# Substitutions in a nanobody against a Streptomyces DUF397 protein

Target, a DUF397 domain-containing protein from Streptomyces: MHTFHWQMSSYCGEGESCVHVAATARAIHITESADPSGAILTTTPGAFSTLVQALKGEREVTVGRPTGIEVVLGEDNTVRIRAAATPGTAVTTDRPRWDTFVRGVRAGEFDHFLART

Starting nanobody: QVQLQESGGGLVQAGGSLRLSCAASGRTSSIYSMGWYRQAPGKEREFVATIYSSGYKVYADSVKGRFTISRDNAKNTVYLQMNSLKPEDTAVYYCAAHPRRELVIIAVSPSTVDYWGQGTQVTVSS

In silico complex, binder last:
């Protein structure tokens, strides 16, 4: 993992690989610790805010240009997290780890990243 | 196996309104979300709005507050109510659909679209 200050959900089991989120001055970074590609999605606080609102059940959200975050749920239980402008590059995880992340989002565990707007 | 048919385009003066419709037919039980994209001459096709079967909605920031997407699940039809139209909204508007098997939570990229309509022209004069 890079030297960012990574945070994962408290619902993540000890020793399990999980979705991680970090912030730097102008960006939000997302990775999954078991992803063999080691991919890191770098995005904006605004795009991350839109994703958080969607996962919390906000009935409508907005996306700016150039990109929002897309999450593709595959039939094989894969989950790919990517920027809409570059769909060929994705953070890859699975449904259980994704669901754990969503549970953390809904519990407000990642809300402090939104205050950077 | 899914066909999309748009209607409701036309010529309107700036500040006016139009309502677009898109009816889906065929294997509509496989559709997870439906939406609208637009393409102005010489520009790339851009996202406008998407609505999921649950009623969850996503808008481009350029249309938020002016456009409203809605869905009649019984008719497999989506609508785009376009208010406060500007000349910059002039484009061909395309209906789009995603299949249920590849669920995309925020469907923005045109490359995620499996089914396109033929398009309907919207022209906004000043």
């Amino acid at each position: 993992m890079h030297t960012f200050h990574w945070q994962m959900s408290s619902y993540c089991g000890e020793g399990e690989s999980c979705v991680h989120v970090a912030a730097t001055a102008r960006a939000i970074h997302i990775t999954e610790s078991a992803d063999p590609s080691g991919a890191i999605l770098t995005t904006t606080p605004g795009a991350f805010s839109t994703l958080v609102q969607a996962l919390k059940g906000e009935r409508e959200v907005t996306v700016g240009r150039p990109t929002g975050i897309e999450v593709v749920l595959g039939e094989d239980n894969t989950v790919r997290i990517r920027a809409a402008a570059t769909p060929g590059t994705a953070v890859t995880t699975d449904r259980p780890r994704w669901d754990t992340f969503v549970r953390g989002v809904r519990a407000g565990e990642f809300d402090h990243f939104l205050a950077r707007t | 196996q899914v066909q999309l048919q748009e209607s409701g385009g036309g010529l309107v003066q700036a500040g006016g309104s139009l309502r677009l419709s898109c009816a889906a037919s065929g294997r509509t039980s496989s559709i997870y979300s439906m939406g609208w994209y637009r393409q102005a001459p010489g520009k790339e096709r851009e996202f406008v709005a998407t609505i999921y079967s649950s009623g969850y909605k996503v808008y481009a920031d350029s249309v938020k507050g002016r456009f409203t997407i809605s869905r009649d699940n019984a008719k497999n039809t989506v609508y785009l109510q376009m208010n406060s139209l500007k000349p910059e909204d002039t484009a061909v508007y395309y209906c789009a659909a995603h299949p249920r098997r590849e669920l995309v939570i925020i469907a923005v990229s045109p490359s995620t679209v499996d089914y396109w309509g033929q398009g309907t022209q919207v022209t906004v004069s000043s």

The site centres on two target strands. The nanobody's CDR2 pairs backbone to backbone with the one carrying Val61 and Val63, while CDR3 pairs with the one carrying Val71 and Leu73 and also reaches a nearby helix. Numbering is sequential along each chain and follows no antibody scheme.

All structures and binding outcomes here are computational estimates, not measurements. Each step modifies the reference, the best design so far, and is compared with it.

## Y59P

In CDR2, Tyr59 rests against target Glu60 and forms backbone hydrogen bonds with Val61 and Val63. What does proline do here?

It is predicted to destabilize the complex greatly, leaving no reliable binding pose. Proline lacks an amide hydrogen and restricts the backbone, so it probably interrupts the strand pairing.

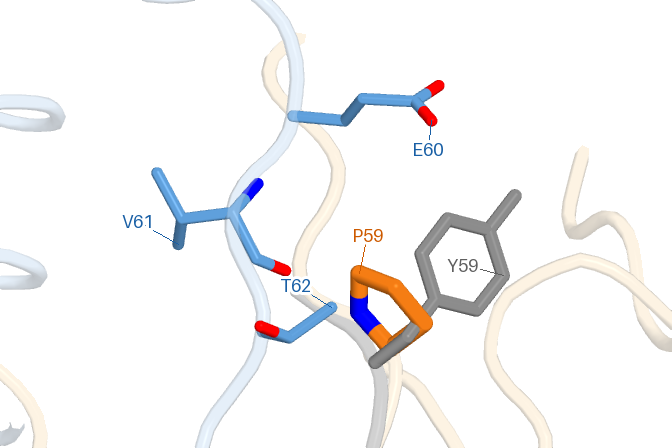
Y59P is overlaid on the reference pose, with the old side chain gray, the new one orange and target Glu60, Val61 and Thr62 blue. These views use one predicted model apiece and draw its polar contacts as dashes; the text counts only contacts that most of the models share.

## S109H

Ser109 of CDR3 touches target Ala84, and its backbone hydrogen-bonds to Glu70. How does histidine fare?

Predicted binding is weaker, and the nanobody's placement becomes uncertain. The ring may be too bulky for this spot.

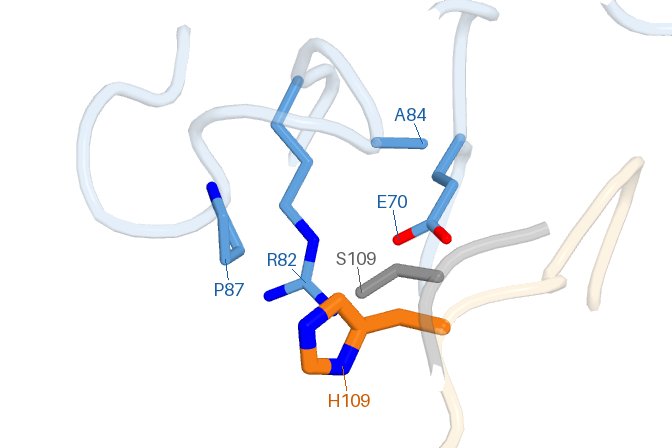
S109H is shown with target Glu70, Arg82, Ala84 and Pro87.

## A107S

CDR3's Ala107 only grazes target Glu70. Does adding a hydroxyl matter?

The result is a large predicted loss, with no dependable model of the complex. Alanine's marginal contact does not explain this sensitivity.

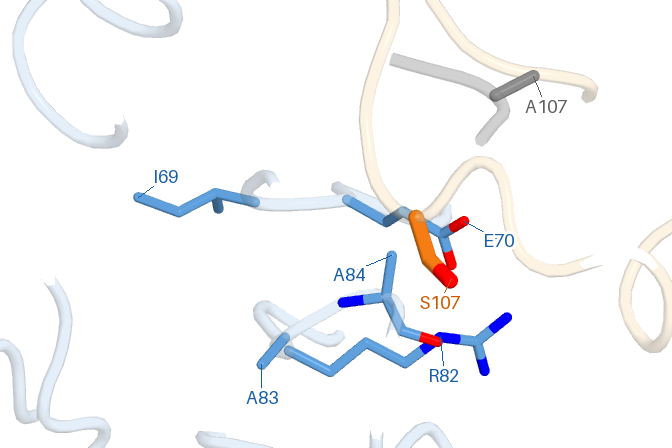
A107S is placed on the reference pose near target Ile69, Glu70 and Arg82.

## K57N

Lys57 in CDR2 lies against target Glu60 and pairs its backbone with Arg59 and Val61. What follows from asparagine?

The substitution is predicted to be strongly deleterious, and no clear pose emerges. A long, positive side chain may suit the acidic Glu60 in a way that a short, neutral one cannot.

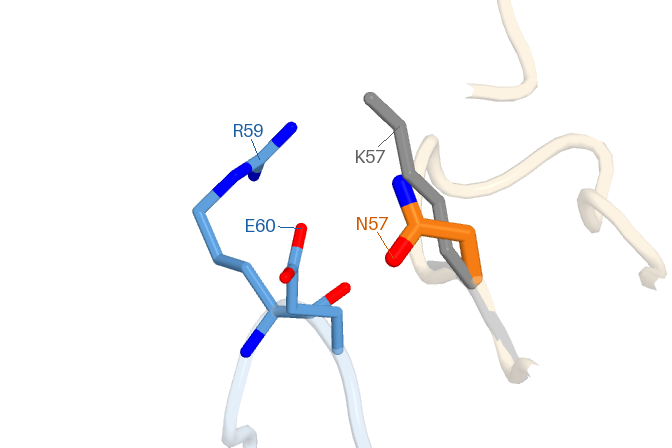
K57N is overlaid on the reference pose beside target Arg59 and Glu60.

## Y56K/I105M

CDR2's Tyr56 contacts target Ala54, Glu58, Arg59 and Val61, while CDR3's Ile105 touches target Val71 and pairs with its backbone. What if they become lysine and methionine?

Predicted binding is much weaker, without a well-defined pose. Trading an aromatic ring and a branched side chain for flexible ones may loosen the packing, but their effects cannot be separated.

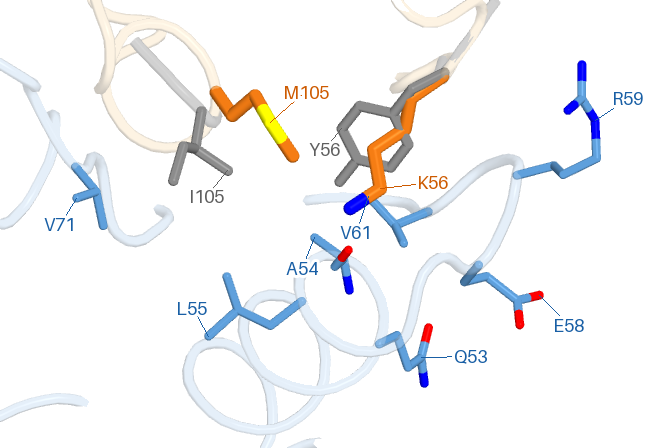
Y56K/I105M is set on the reference pose near target Ala54, Arg59, Val61 and Val71.

## V108F

Val108 of CDR3 nestles against target Val63 and Ala84, with a backbone hydrogen bond to Glu70. How does a larger hydrophobic residue compare?

Phenylalanine is predicted to weaken binding sharply, and the nanobody cannot be placed reliably. The ring probably needs more room than this position offers.

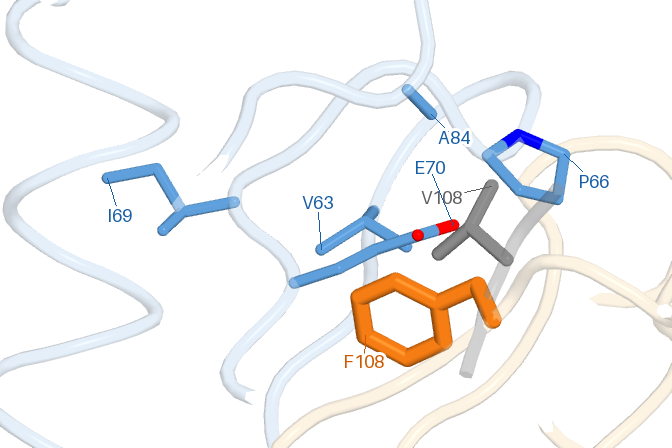
V108F appears with target Val63, Ile69, Glu70 and Ala84.

## Y59P/V108L

Binder Tyr59 pairs with target Val61 and Val63, and binder Val108 touches target Val63 and Ala84. What do proline and leucine do together?

They bring a large predicted loss and no trustworthy pose. Y59P does this alone, so the step says little about leucine.

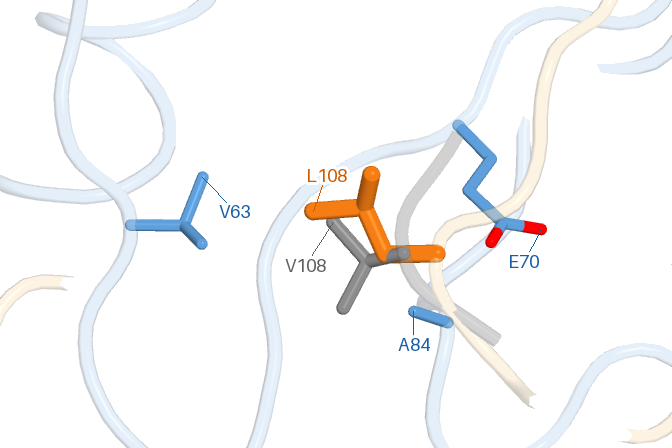
V108L is overlaid on the reference pose with target Val63, Glu70 and Ala84.

## L103F/V108R

In CDR3, Leu103 touches target Leu73 and pairs with its backbone, while Val108 meets target Val63 and Ala84. How do phenylalanine and arginine fare?

The pair is predicted to destabilize the complex severely, leaving its arrangement unresolved. A long, charged arginine plausibly fits poorly among valine's nonpolar neighbours, though phenylalanine may contribute.

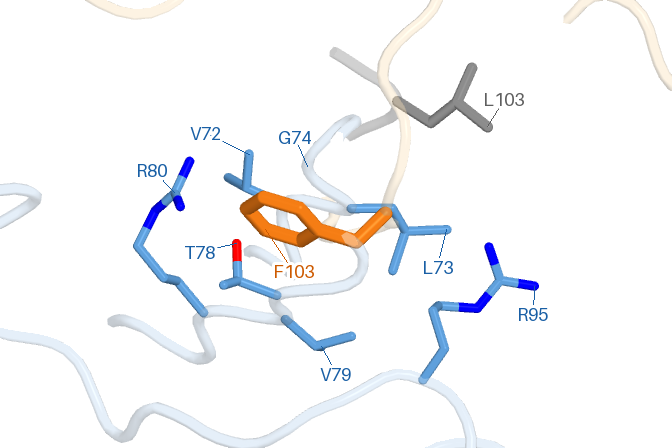
L103F is placed on the reference pose near target Val72, Leu73 and Arg80.

## R101K/I105P

CDR3's Arg101 contacts target Glu75, and its Ile105 pairs with target Val71. What happens with lysine and proline in their places?

Predicted binding is far weaker, with no convincing pose. Lysine keeps the charge, whereas proline cannot donate a backbone hydrogen bond, making it the likelier cause, although neither is tested alone.

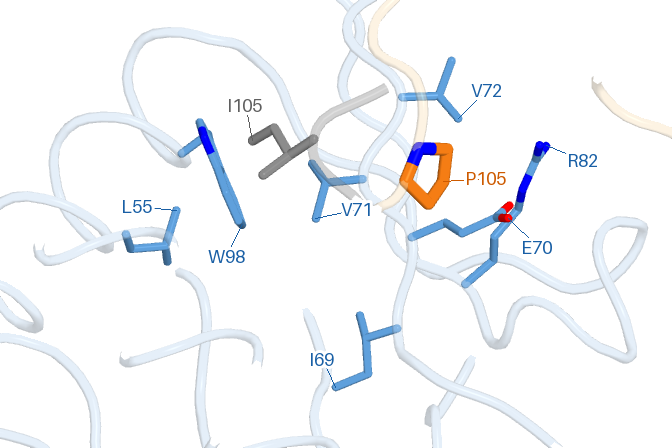
I105P is set on the reference pose near target Glu70, Val71 and Val72.

## I106L/V108T

CDR3's Ile106 leans on Thr50, Leu51 and Ala54 of the target helix, and its Val108 touches target Val63 and Ala84. What comes of leucine and threonine?

Together they are predicted to strengthen binding, and this design becomes the reference. Leu106 keeps the helix contacts. Thr108 retains target Val63 and the backbone bond to Glu70, but touches Thr67 instead of Ala84. Both substitutions preserve size, and threonine's hydroxyl may suit the polar Thr67, but neither can take sole credit.

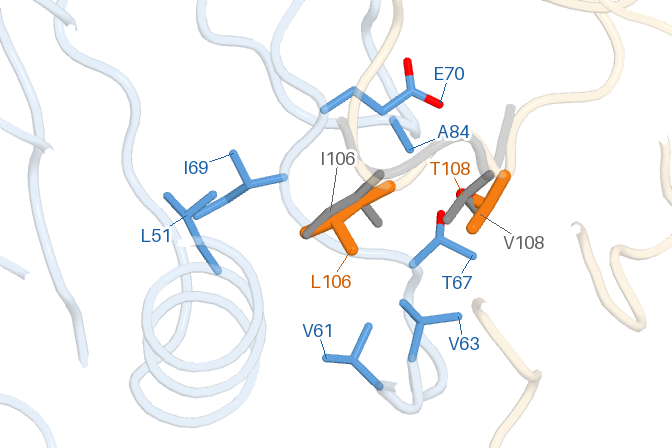
I106L/V108T is shown with target Leu51, Val63, Thr67 and Glu70.

## G55S/S109T

Gly55 in CDR2 brushes target Arg59, and the backbone of binder Ser109 bonds to target Glu70. What do serine and threonine change?

The pair is predicted to be neutral, so the reference stands. Ser55 remains peripheral, while Thr109 adds hydrogen bonds to target Glu70 and the Ala84 backbone. Binder Asp61 and Thr108 lose contact with target Gly64 and Thr67, respectively, which may offset those bonds.

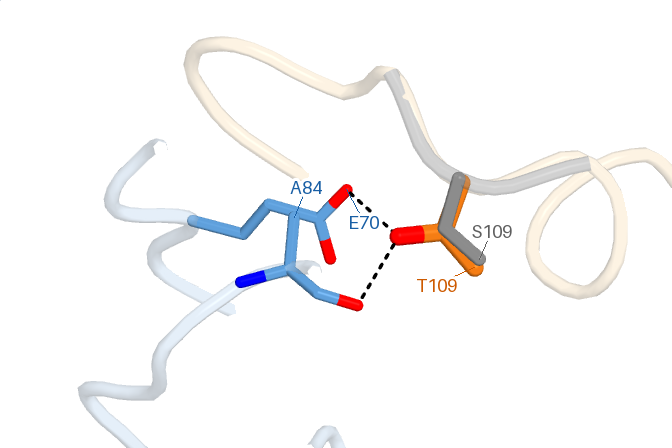
S109T appears beside target Glu70 and Ala84.

## R100L/T112N

In CDR3, Arg100 scarcely reaches target Glu75, and Thr112 skims target Glu70 and Arg82. How do leucine and asparagine compare?

They are predicted to be deleterious. Asn112 hydrogen-bonds to both Glu70 and Arg82, but Leu100 makes no lasting target contact. Removing a positive charge near Glu75 might outweigh the new bonds, though the two effects are not isolated.

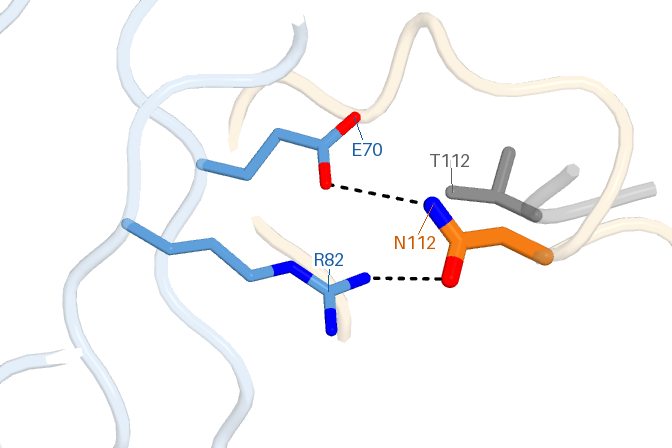
T112N is shown with target Glu70 and Arg82.

## T108F/S111Y

Binder Thr108 touches target Val63 and Thr67 and bonds to Glu70, while Ser111, also in CDR3, grazes target Pro87. What if both become aromatic?

A large predicted loss follows, and the pose is uncertain. This echoes V108F and again suggests crowding at position 108, leaving tyrosine's role unknown.

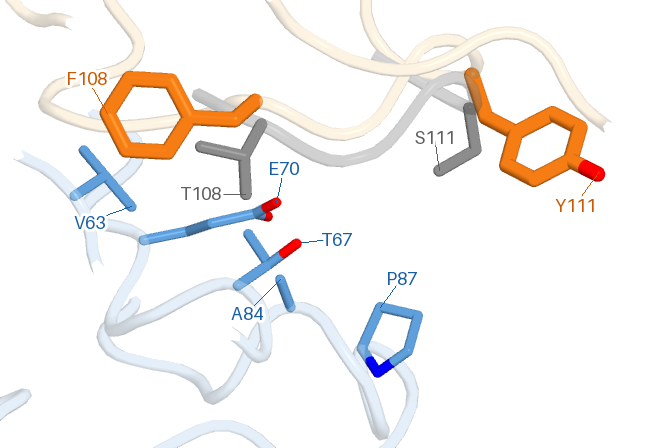
T108F/S111Y appears with target Val63, Thr67, Glu70 and Pro87.

## Y56F

Binder Tyr56 sits against target Ala54, Glu58, Arg59 and Val61. What does removing its hydroxyl do?

The substitution is predicted to stabilize the complex and joins I106L/V108T in the reference. Phe56 keeps those contacts and adds target Glu60. The ring seems to supply the useful packing, while the hydroxyl may have been costly to shield from water.

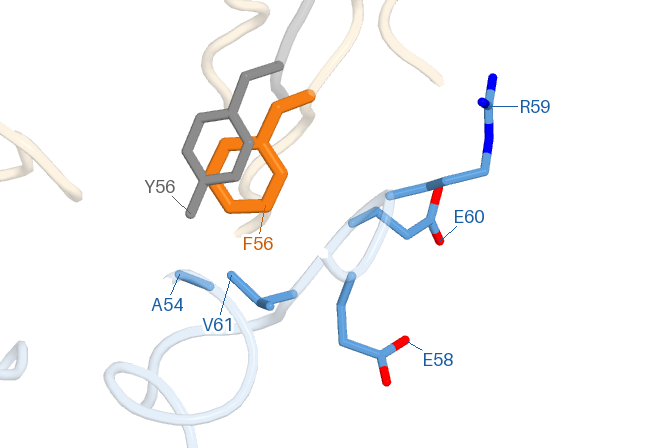
Y56F is shown among target Ala54, Glu58, Arg59, Glu60 and Val61.

## A107L

Binder Ala107 has only a glancing contact with target Glu70. How does leucine fare?

Predicted binding is weaker. Leu107 still hardly touches Glu70, while binder Ile105 loses target Leu73 and binder Thr108 loses target Thr67. Leucine may shift the loop, but bulk alone cannot explain this position, since the smaller serine brings a large predicted loss.

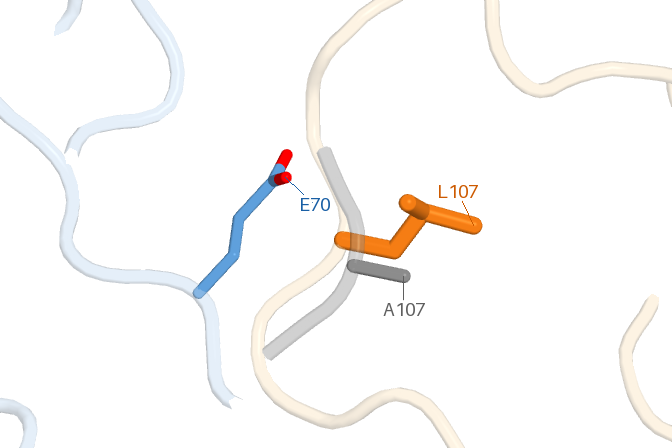
A107L appears beside target Glu70.

## S109K

Binder Ser109 hydrogen-bonds through its backbone to target Glu70. What does a positive lysine do near this acid?

It is predicted to weaken binding. Lys109 touches target Ala84 and bonds to its backbone, but binder positions 108 and 109 lose their backbone bonds to Glu70, and binder Ile105 loses its packing against target Val71. As with histidine, a large side chain may displace the loop.

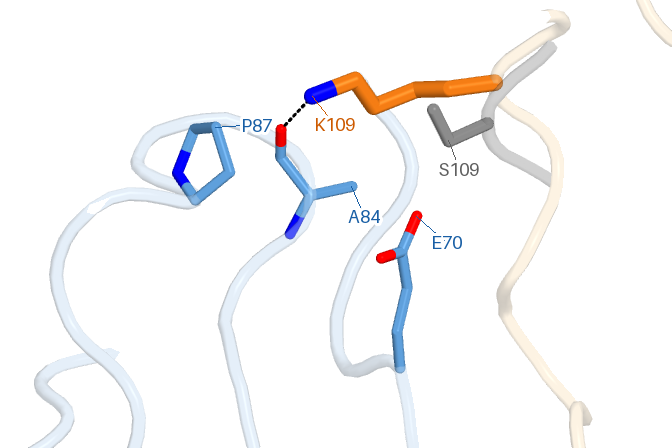
S109K is shown with target Glu70, Ala84 and Pro87.

## K57R

Binder Lys57 pairs with target Arg59 and Val61 and lies against Glu60. Does arginine behave differently?

Predicted binding is essentially unchanged, and the reference keeps lysine. Arg57 preserves those contacts, though its charge sits close to target Arg59. Alongside K57N, this suggests a preference for a long, positive side chain.

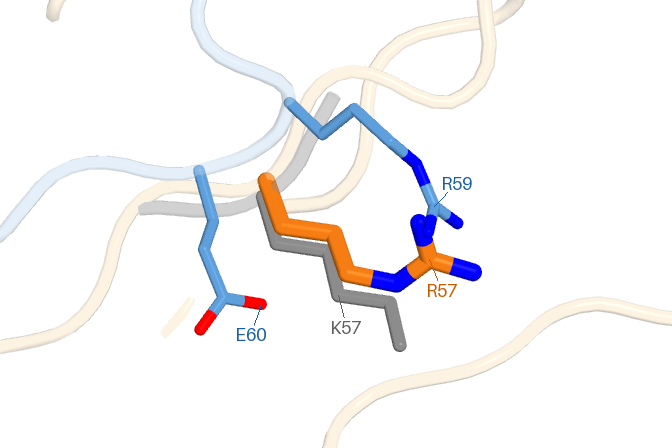
K57R appears with target Arg59 and Glu60.

## Y52D/S53R

Neither Tyr52 nor Ser53 in CDR2 contacts the target consistently. What happens with aspartate and arginine there?

The pair is predicted to be beneficial and enters the reference. Neither new residue makes steady contact, but neighbouring Ser54 gains backbone and side-chain hydrogen bonds to target Arg59, while binder Phe56 loses target Glu60. The effect is probably indirect, through the shape of CDR2, and could come from either substitution or both.

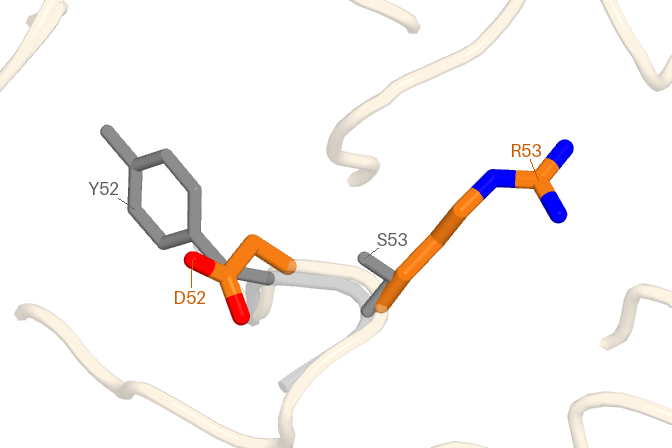
Y52D/S53R is shown with no target residue near enough to draw.

## What the predictions favor

The best design carries Y52D/S53R/Y56F/I106L/V108T. Its interface is modelled with confidence, and its predicted binding is much stronger than that of the starting nanobody.

Final sequence: QVQLQESGGGLVQAGGSLRLSCAASGRTSSIYSMGWYRQAPGKEREFVATIDRSGFKVYADSVKGRFTISRDNAKNTVYLQMNSLKPEDTAVYYCAAHPRRELVILATSPSTVDYWGQGTQVTVSS

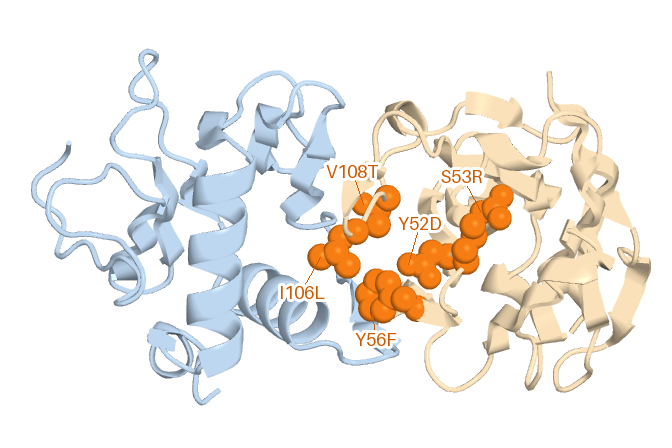
The whole final complex shows the target in pale blue and the binder in pale orange, with substituted side chains as orange spheres.

The predictions favor a binder that pairs with both target strands. Binder positions 57, 59 and 61 bond to the backbone of target Arg59, Val61 and Val63, and binder positions 103 and 105 to that of target Leu73 and Val71.

Around this frame, the binder does best with phenylalanine at 56, lysine or arginine at 57, and alanine at 107. An aliphatic residue at 106 covers the target helix, while compact residues at 108 and 109 appear to keep the backbone within reach of target Glu70. Leu106 and Thr108 are favored as a pair, as are Asp52 and Arg53 just outside the interface.

The predictions argue against proline in the binder's paired segments, asparagine at 57, serine or leucine at 107, and bulky side chains at 108 or 109. Extra hydrogen bonds do not ensure a predicted gain when existing contacts are lost along the way.